# A nanobody against a cysteine-rich VLP domain protein

The starting design was a nanobody that sat on its target, a cysteine-rich VLP domain-containing protein from Bacillales, using all three CDR loops and a little framework. Everything said here about structures and binding comes from computational prediction, not measurement.

Target sequence: MSSKSQCKGCRDEYRVTDEQIDRILAAPMFQTDISVPNDVYERRLAECSGCPKFQYGTTCSICGCFVRIAAKYKDRACPKPGDSRWAKYA

Starting nanobody: QVQLVESGGGPVEAGGSLRLSCAASGRTFEYYAMAWFRQAPGKEREFLSVLIWLIDLSSIADSVKGRFTMSRDPAKITVYLQMNGLKPEDTAVYYCAAARNPINGYYVPESEVDDWGQGTQVTVSS

A model of the two together, with the target as the first chain:
Amino acid sequence: MSSKSQCKGCRDEYRVTDEQIDRILAAPMFQTDISVPNDVYERRLAECSGCPKFQYGTTCSICGCFVRIAAKYKDRACPKPGDSRWAKYA
Amino acid sequence: QVQLVESGGGPVEAGGSLRLSCAASGRTFEYYAMAWFRQAPGKEREFLSVLIWLIDLSSIADSVKGRFTMSRDPAKITVYLQMNGLKPEDTAVYYCAAARNPINGYYVPESEVDDWGQGTQVTVSS
């Protein structure tokens, strides 16, 4: 691990609240076929909640992404090198 | 598709300021992350800033932090890049970009950009 600030997107200025994430997830695009089925989504979130790279209740320290948003997409996978916890949804 | 039109570029003396504008139009732009990039002659395109429209959350790349800021005007459906303390090395074509599927608030990879503007030239003389 490099320095403490290796986590891109973990800085205070980039943090978001659950309410802000809720507003993004309310976008109609998430009701389309870009989103995984809800059971897959919940399994992905469960994998992330137990992961040591999950920071602040919102952010994966590997990519700096908002887990609740990233886990929605069919075409995304867990970014953990060599140990991905969930694959792209087929 | 989102249509993007940049304006506000031009010549400026070192130490000066410019505000670039990017007017957006088209379907459902409000769900996009809006971004600024630039490309200096002979260099790869460089990410500068991103704003997630719905939550008005913006961030600036470290290379220009403290000098550049990004903002929006929802009434005009426009994002801005305010550039202060301009240096000759800021000379570049500046591009507005829109990405439909934001997953973070600090960075947009070029490969995730859905729509580009045509670019506006900024030339900083010494």

Residues are numbered sequentially along each chain, without an antibody numbering scheme.

In CDR1, Y31 rested on target A27 and P28. In CDR2, I52 met target I24, I55 lay along the helix carrying target Q20, R23 and I24, and S59 touched target Y14. In CDR3, N101 leaned on target Y73, while I103 nestled among target C65, A70, Y73 and R76 and made a backbone-to-backbone hydrogen bond with target F66. Binder Y106 covered target G9, Y14 and G64 and hydrogen-bonded to the backbone of target C63. Salt bridges joined binder D62, K65 and E112 to target R11, E13 and R76, respectively, although binder K65 also lay near the like-charged target R11.

Each candidate was built from, and compared with, the best design so far, called the current lead. All substitutions were in the binder.

## The three CDR loops

Y31H + R100K came out far behind the starting design in the prediction. Y31 had offered a broad ring to target A27 and P28, while R100 in CDR3 only grazed target M29. Histidine is smaller and more polar than tyrosine, and lysine keeps arginine's charge. The candidate could not be placed reliably, so no contacts explained why such modest changes cost so much.

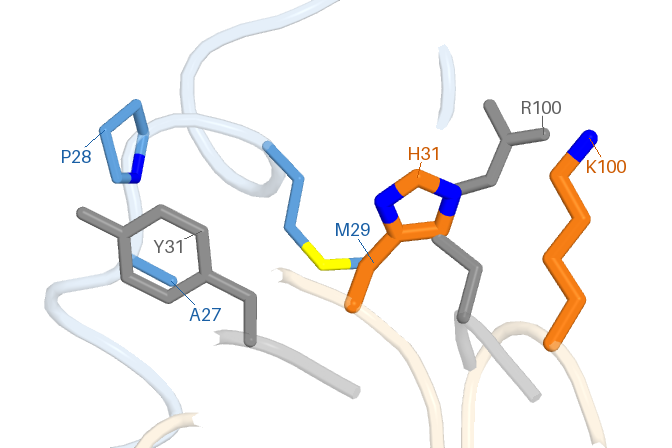
Y31H + R100K near target A27, P28 and M29, with old side chains gray, new ones orange and target residues blue. Throughout, dashed lines are the polar contacts of just the one model drawn; some don't hold up in repeat predictions, and the text doesn't count them.

With I55H + Y106S, predicted binding was much weaker. A polar ring replaced the isoleucine on the target helix, and serine was too short to cover the surface under Y106. Either could have mattered, but the binding position was too uncertain to tell.

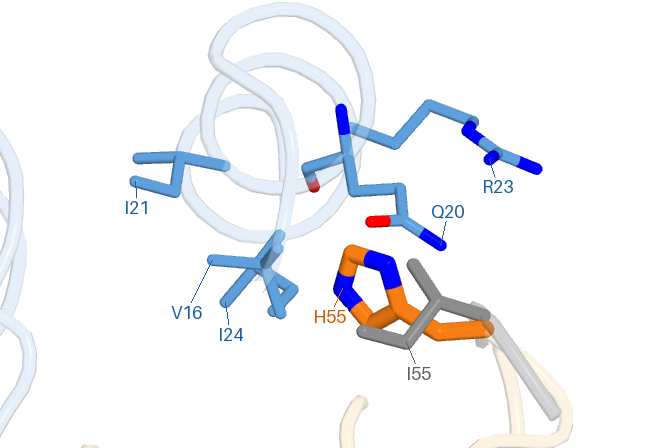
I55H beside target Q20, R23 and I24, with the variant laid onto the earlier design's pose.

I55Y + Y106L was also predicted to destabilize the complex greatly. Leucine kept position 106 hydrophobic but lacked the ring and hydroxyl, while tyrosine may have crowded the helix at position 55. No dependable pose emerged to test either idea.

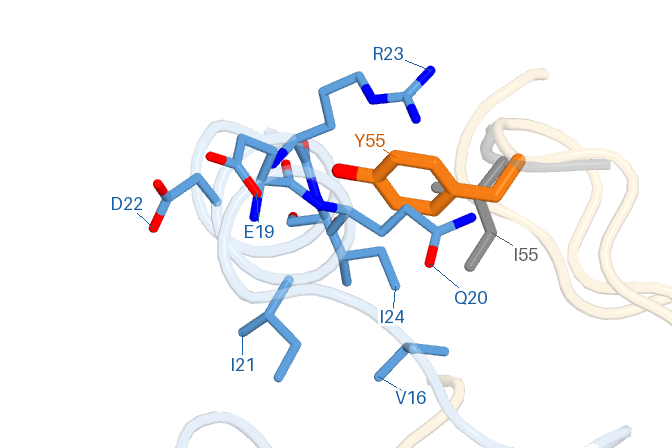
I55Y near target Q20, R23 and I24, with the variant laid onto the earlier design's pose.

For Y31H + I55L + E112D, the modelled interaction got weaker. H31 kept target A27 but exchanged P28 for M29. L55 met the same helix residues as isoleucine, D112 retained the salt bridge to target R76, and binder P102 gained a backbone hydrogen bond to target Y73. With so much preserved, the contacts did not account for the decline.

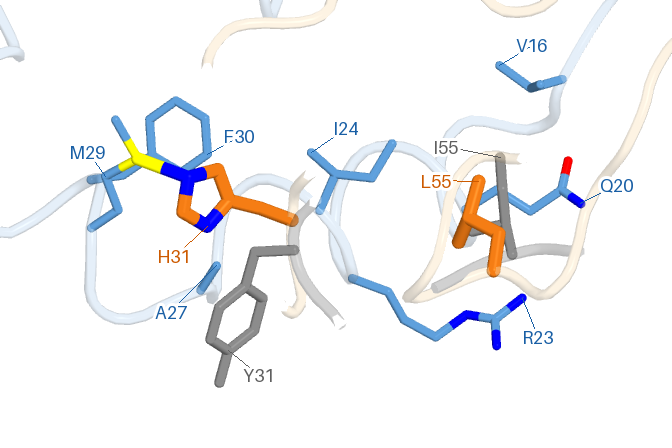
I55L and Y31H with target Q20, R23, I24, A27 and M29.

S59L + Y106V came out behind in the prediction. Leucine added bulk where serine had met target Y14, and valine offered less reach than Y106 and no side-chain hydrogen bond. Both altered the fit around that target tyrosine, though an unresolved pose left the cause open.

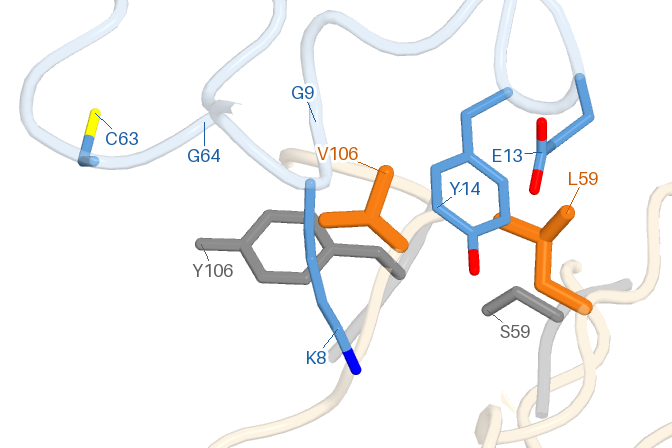
Y106V and S59L near target K8, G9, Y14, C63 and G64.

Predicted binding fell sharply with I55H + N104H. N104 in CDR3 had only skimmed target G64, C65 and F66, so this candidate put rings both there and against the helix. It had no trustworthy pose. Histidine at 55 had now appeared in two poor candidates, but never alone.

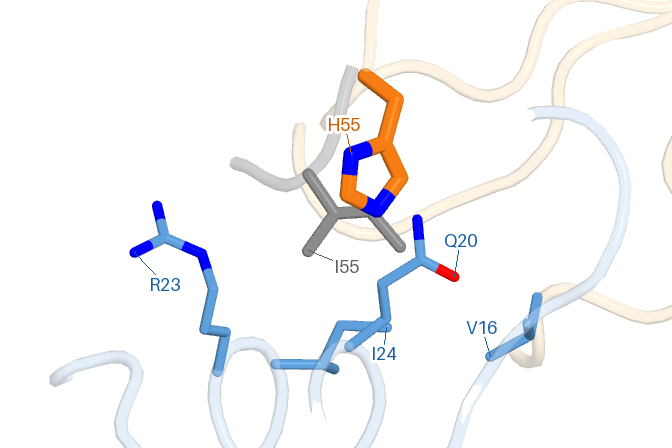
I55H beside target V16, Q20, R23 and I24.

## Around target Y14 and Y73

S59G + N101Q came out ahead in the prediction and became the current lead. Losing the serine side chain left position 59 only brushing target Y14, and the longer glutamine still lay against target Y73. Glycine may have let CDR2 relax, or glutamine may have fitted the ring better, but the contacts showed no clear gain. Both substitutions were carried forward.

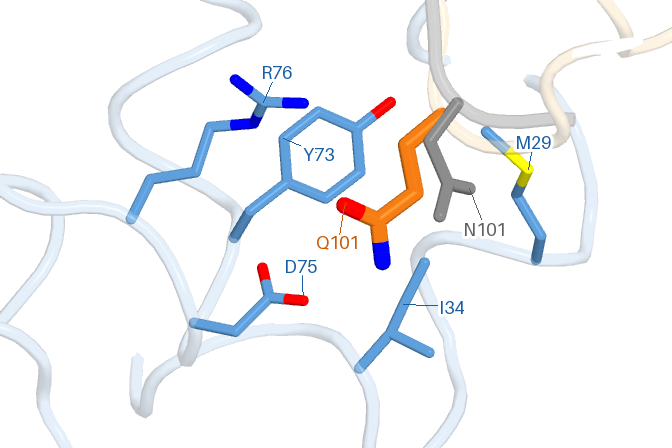
N101Q with target M29, I34, Y73, D75 and R76.

G59D + Y106E made the modelled interaction far weaker. D59 touched target Y14 and formed a salt bridge with target R11, but E106 kept only K8 of the target K8, G9 and Y14 that tyrosine had covered in the lead. The binder shifted, gaining contacts that included a salt bridge from its R100 to target D75. However, I52 left target I24, and I103 lost target A70 and its backbone bond to target F66. The new charge pairs apparently could not replace the original fit.

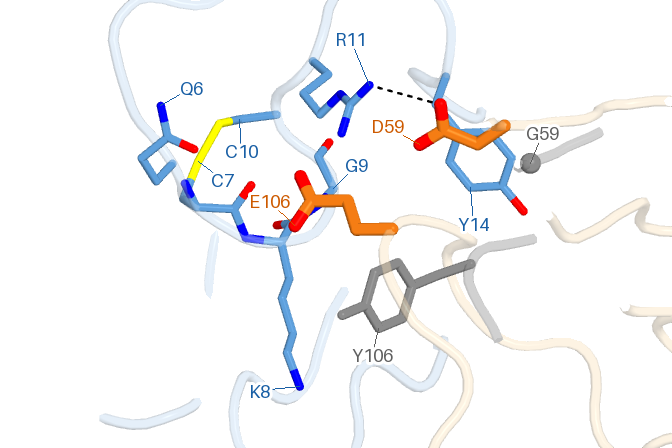
Y106E and G59D near target K8, G9, R11 and Y14.

I103H + Y106W was predicted to destabilize the complex severely. H103 lost isoleucine's snug seat and backbone bond, retaining only slight contact with target G64, C65 and F66. The larger W106 left target K8 and G9, lying against target Y14 and V16 and hydrogen-bonding to the Y14 backbone. The binder moved, and I52 again lost target I24. Histidine may have been too polar for its site, or tryptophan too large.

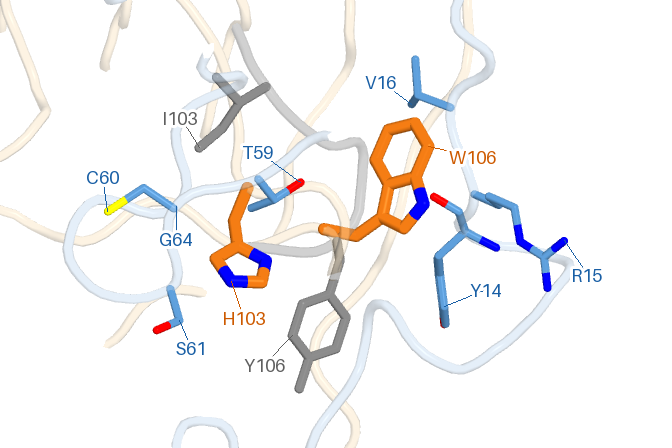
I103H and Y106W near target Y14, V16 and G64, with the old binder laid onto the new pose.

Y31S + L57R + Y106R left predicted binding about the same, and the lead was kept. S31 traded target A27 and P28 for M29, and R106 held only target Y14. In CDR2, L57 had lightly touched target E13, Y14, V16 and F66, whereas R57 hydrogen-bonded to the backbone of target D12 and R15. Binder I52 and I103 also reached target F66 and I69, respectively, and N104 bonded to the target C63 backbone. These gains may have offset the losses; in this combination, neither tyrosine was indispensable.

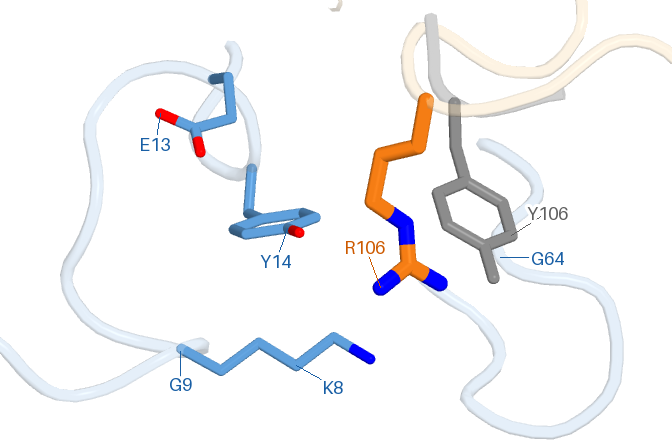
Y106R with target K8, G9, E13, Y14 and G64.

## Around target I24 and F66

With I52Q + I55R, the candidate came out far behind in the prediction. Both isoleucines had supplied nonpolar contact to target I24. Their replacements were polar, and arginine would have brought positive charge near target R23. That was a plausible mismatch, although no reliable pose supported it.

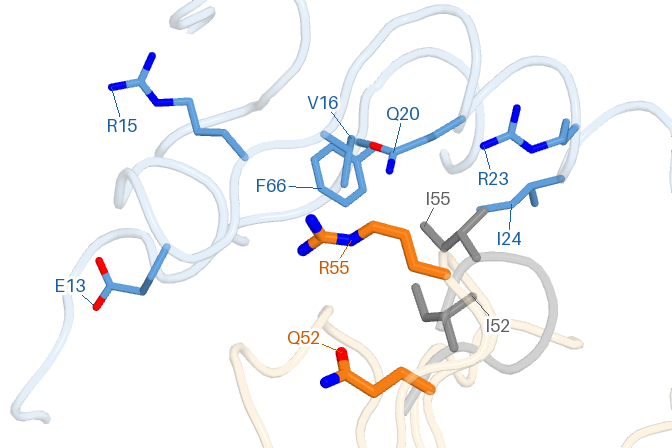
I55R and I52Q near target Q20, R23, I24 and F66.

Predicted binding was much weaker for Y31V + L57F, which could not be positioned with confidence. Valine removed the ring over target A27 and P28, though serine had done so in an earlier candidate without a net cost. Phenylalanine may have been awkward at 57, lacking arginine's flexibility and hydrogen bond donors.

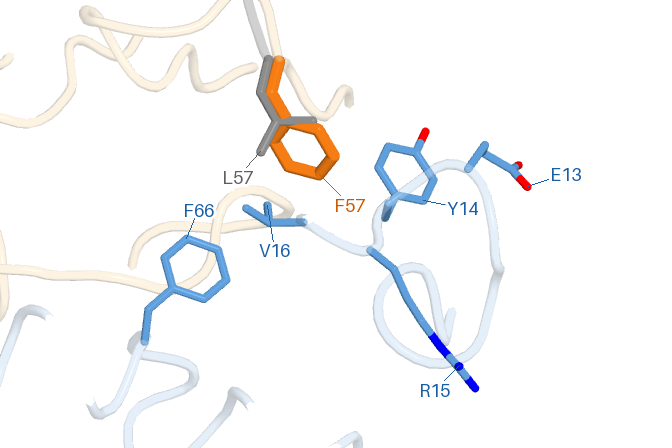
L57F near target E13, Y14, R15, V16 and F66.

The modelled interaction weakened greatly with L54F + G105E. L54 in CDR2 had rested on target I24, and G105 in CDR3 had just reached target Y14 and F66. Both substitutions added bulk, and glutamate also placed a charge beside aromatic rings. Crowding was possible, but the pose was too doubtful to show it.

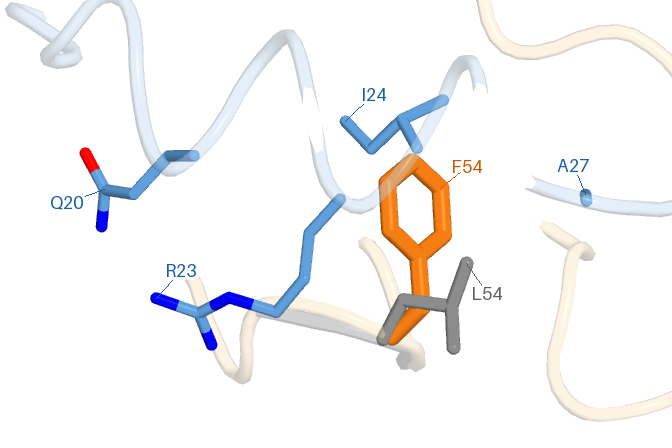
L54F near target Q20, R23, I24 and A27, with the variant laid onto the earlier design's pose.

I103Y + G105S was predicted to stabilize the complex, and both substitutions entered the current lead. Y103 kept target C65, A70 and R76 and the backbone bond to target F66, giving up contact with target Y73 but adding a hydrogen bond to R76. S105 settled against target F66 and hydrogen-bonded to the target Y14 backbone. Binder L54 lost target I24. Each new side chain brought a hydroxyl within reach of a partner, which may explain the gain, though neither was tested separately.

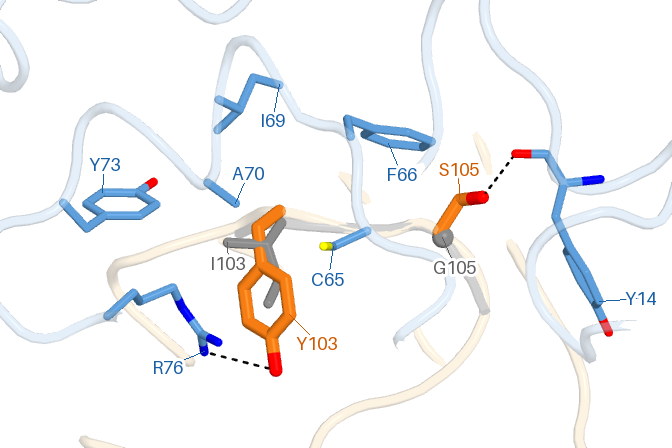
I103Y and G105S with target Y14, C65, F66, A70, Y73 and R76.

Predicted binding was stronger with T28D + S58T + P102F, and all three were carried forward. Position 28 in CDR1 had no lasting target contact before or after, and T58 in CDR2 gained only a glancing one with target Y14. In CDR3, P102 had lain on target M29; F102 instead reached target I24 while keeping the backbone hydrogen bond to target Y73. Binder I52 and I55 withdrew from I24, but L54 engaged target R23 and I24, and Q101 gained target I34. Better nonpolar packing around I24 was a reasonable inference, though the credit belonged to the set.

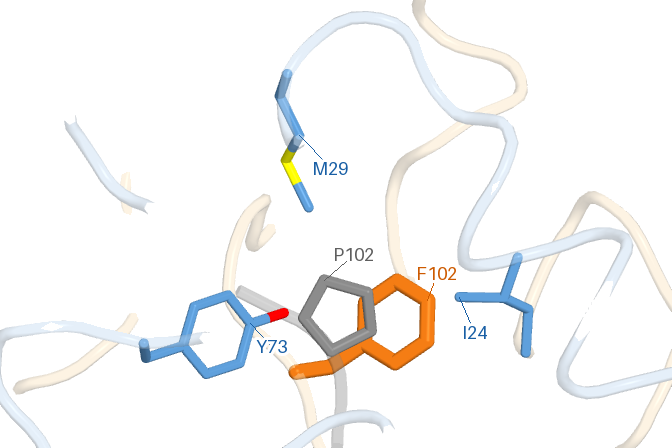
P102F with target I24, M29 and Y73.

I52T + L57V came out far behind this new lead in the prediction. By now I52 only grazed target I24 and F66, and L57 only grazed the target stretch from E13 to V16. Both replacements were smaller, and no reliable pose was found. Such light contacts did not explain the loss; the original residues may have helped shape CDR2.

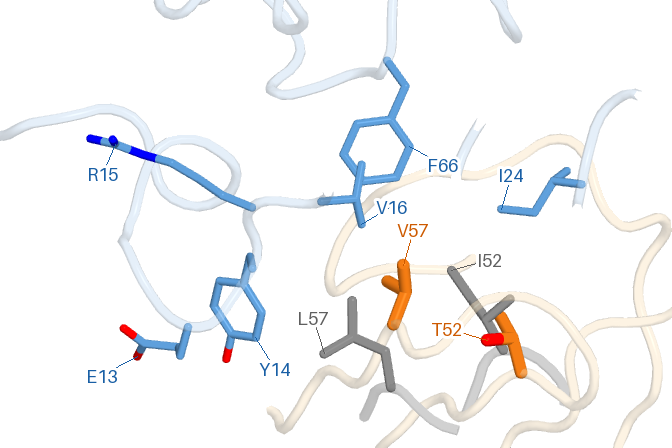
L57V and I52T near target Y14, V16, I24 and F66, with the variant laid onto the earlier design's pose.

## CDR3 and its neighbors

Y31F + F102S made predicted binding much weaker. F31 kept target A27 and P28, but S102 lost both target I24 and the backbone bond to target Y73, only skimming target I69. Binder L54 left target R23 and I24, and Q101 left target I34, although I52 regained target I24 and Y103 reached target I69. The damage seemed to center on the shrunken side chain at 102.

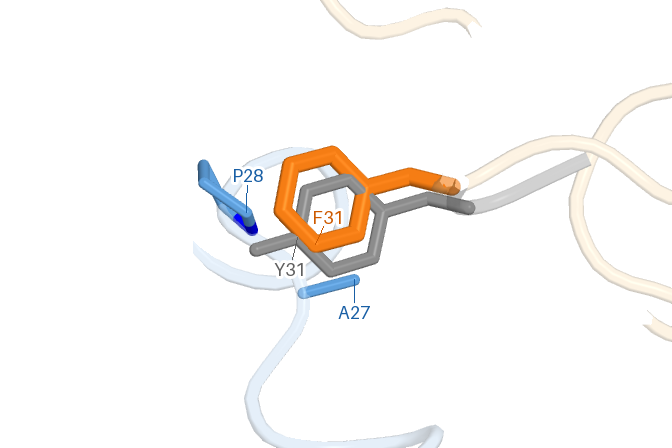
Y31F with target A27 and P28.

R100P + F102L + Y103I was predicted to be strongly destabilizing. L102 and I103 retained their predecessors' contacts, and P100, like arginine, touched the target only lightly. Binder Q101 exchanged target I34 for hydrogen bonds to target D75 and R76, while L54 lost target R23 and I55 regained target I24. These changes explained little. Proline may have strained CDR3, or the aliphatic side chains may have filled their sites less fully than rings.

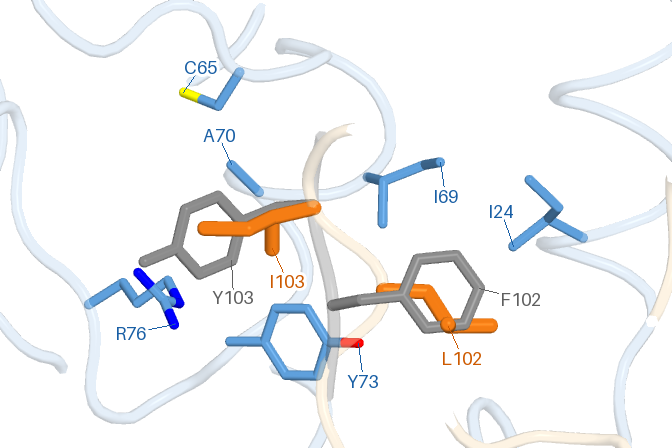
Y103I and F102L with target I24, C65, A70, Y73 and R76.

For L54F + F102Y + S105N, the modelled interaction got far weaker. F54 moved to target A27 and P28, abandoning leucine's contact with target R23 and I24 and its backbone hydrogen bond to R23. Y102 kept phenylalanine's contacts and added target M29. N105 still met target F66 but lost the bond to the target Y14 backbone. Binder I55 slid from target Q20 to R23 and I24, and Q101 lost target I34. As with L54F + G105E, extra bulk at 54 or 105 was a likely cause.

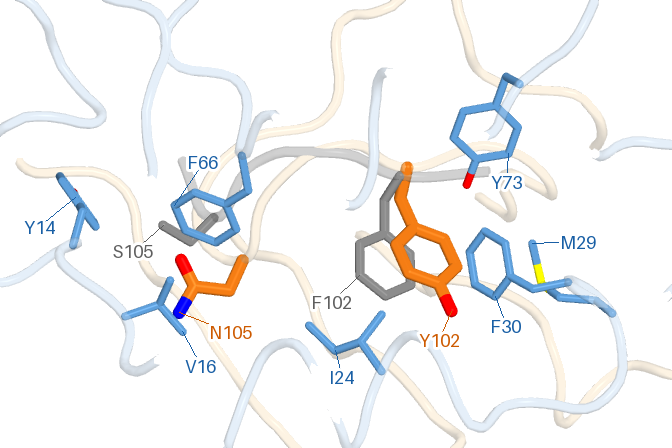
F102Y and S105N with target Y14, I24, M29, F66 and Y73.

## What the target asked of a binder

The best design carried T28D + S58T + S59G + N101Q + P102F + I103Y + G105S. It came out far ahead of the start in the prediction, with a confidently modelled interface.

Final nanobody: QVQLVESGGGPVEAGGSLRLSCAASGRDFEYYAMAWFRQAPGKEREFLSVLIWLIDLTGIADSVKGRFTMSRDPAKITVYLQMNGLKPEDTAVYYCAAARQFYNSYYVPESEVDDWGQGTQVTVSS

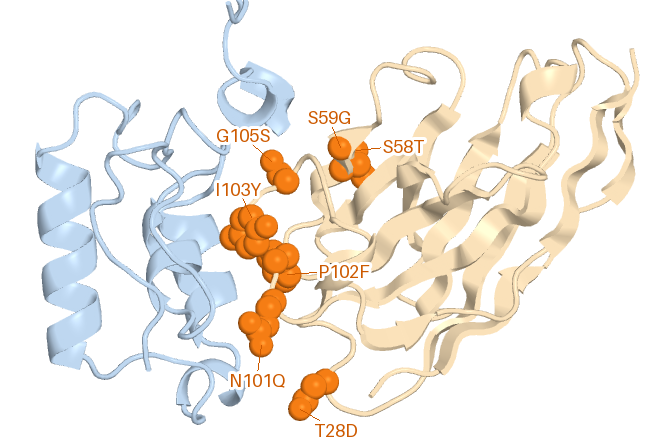
The whole final complex, with the target pale blue, the binder pale orange and side chains that differ from the start shown as orange spheres.

The predictions favored an interface carried largely by CDR3: glutamine at 101 against target I34 and Y73, a large hydrophobic ring at 102 on target I24, and tyrosine at 103 among target C65, A70, Y73 and R76. Backbone hydrogen bonds ran from 102 to target Y73 and from 103 to target F66. Position 105 suited a small serine that bonded to the target Y14 backbone. Tyrosine at 106 covered target K8, G9, Y14 and G64; only arginine, with accompanying substitutions, matched it.

Elsewhere, the predictions favored aliphatic side chains at 52, 54 and 55 near the target helix, leucine or possibly arginine at 57, and glycine at 59. Binder Y31 remained on target A27 and P28. In the framework, I60 made a backbone hydrogen bond to target Y14, D62 paired with target K8 and R11, and K65 paired with target E13.

The predictions argued against rings or positive charge at 55, extra bulk at 54, serine at 102, histidine at 103, residues larger than serine at 105, and new salt bridges gained at the expense of the CDR3 backbone bonds. Because every candidate combined substitutions, these preferences remained inferences about individual positions.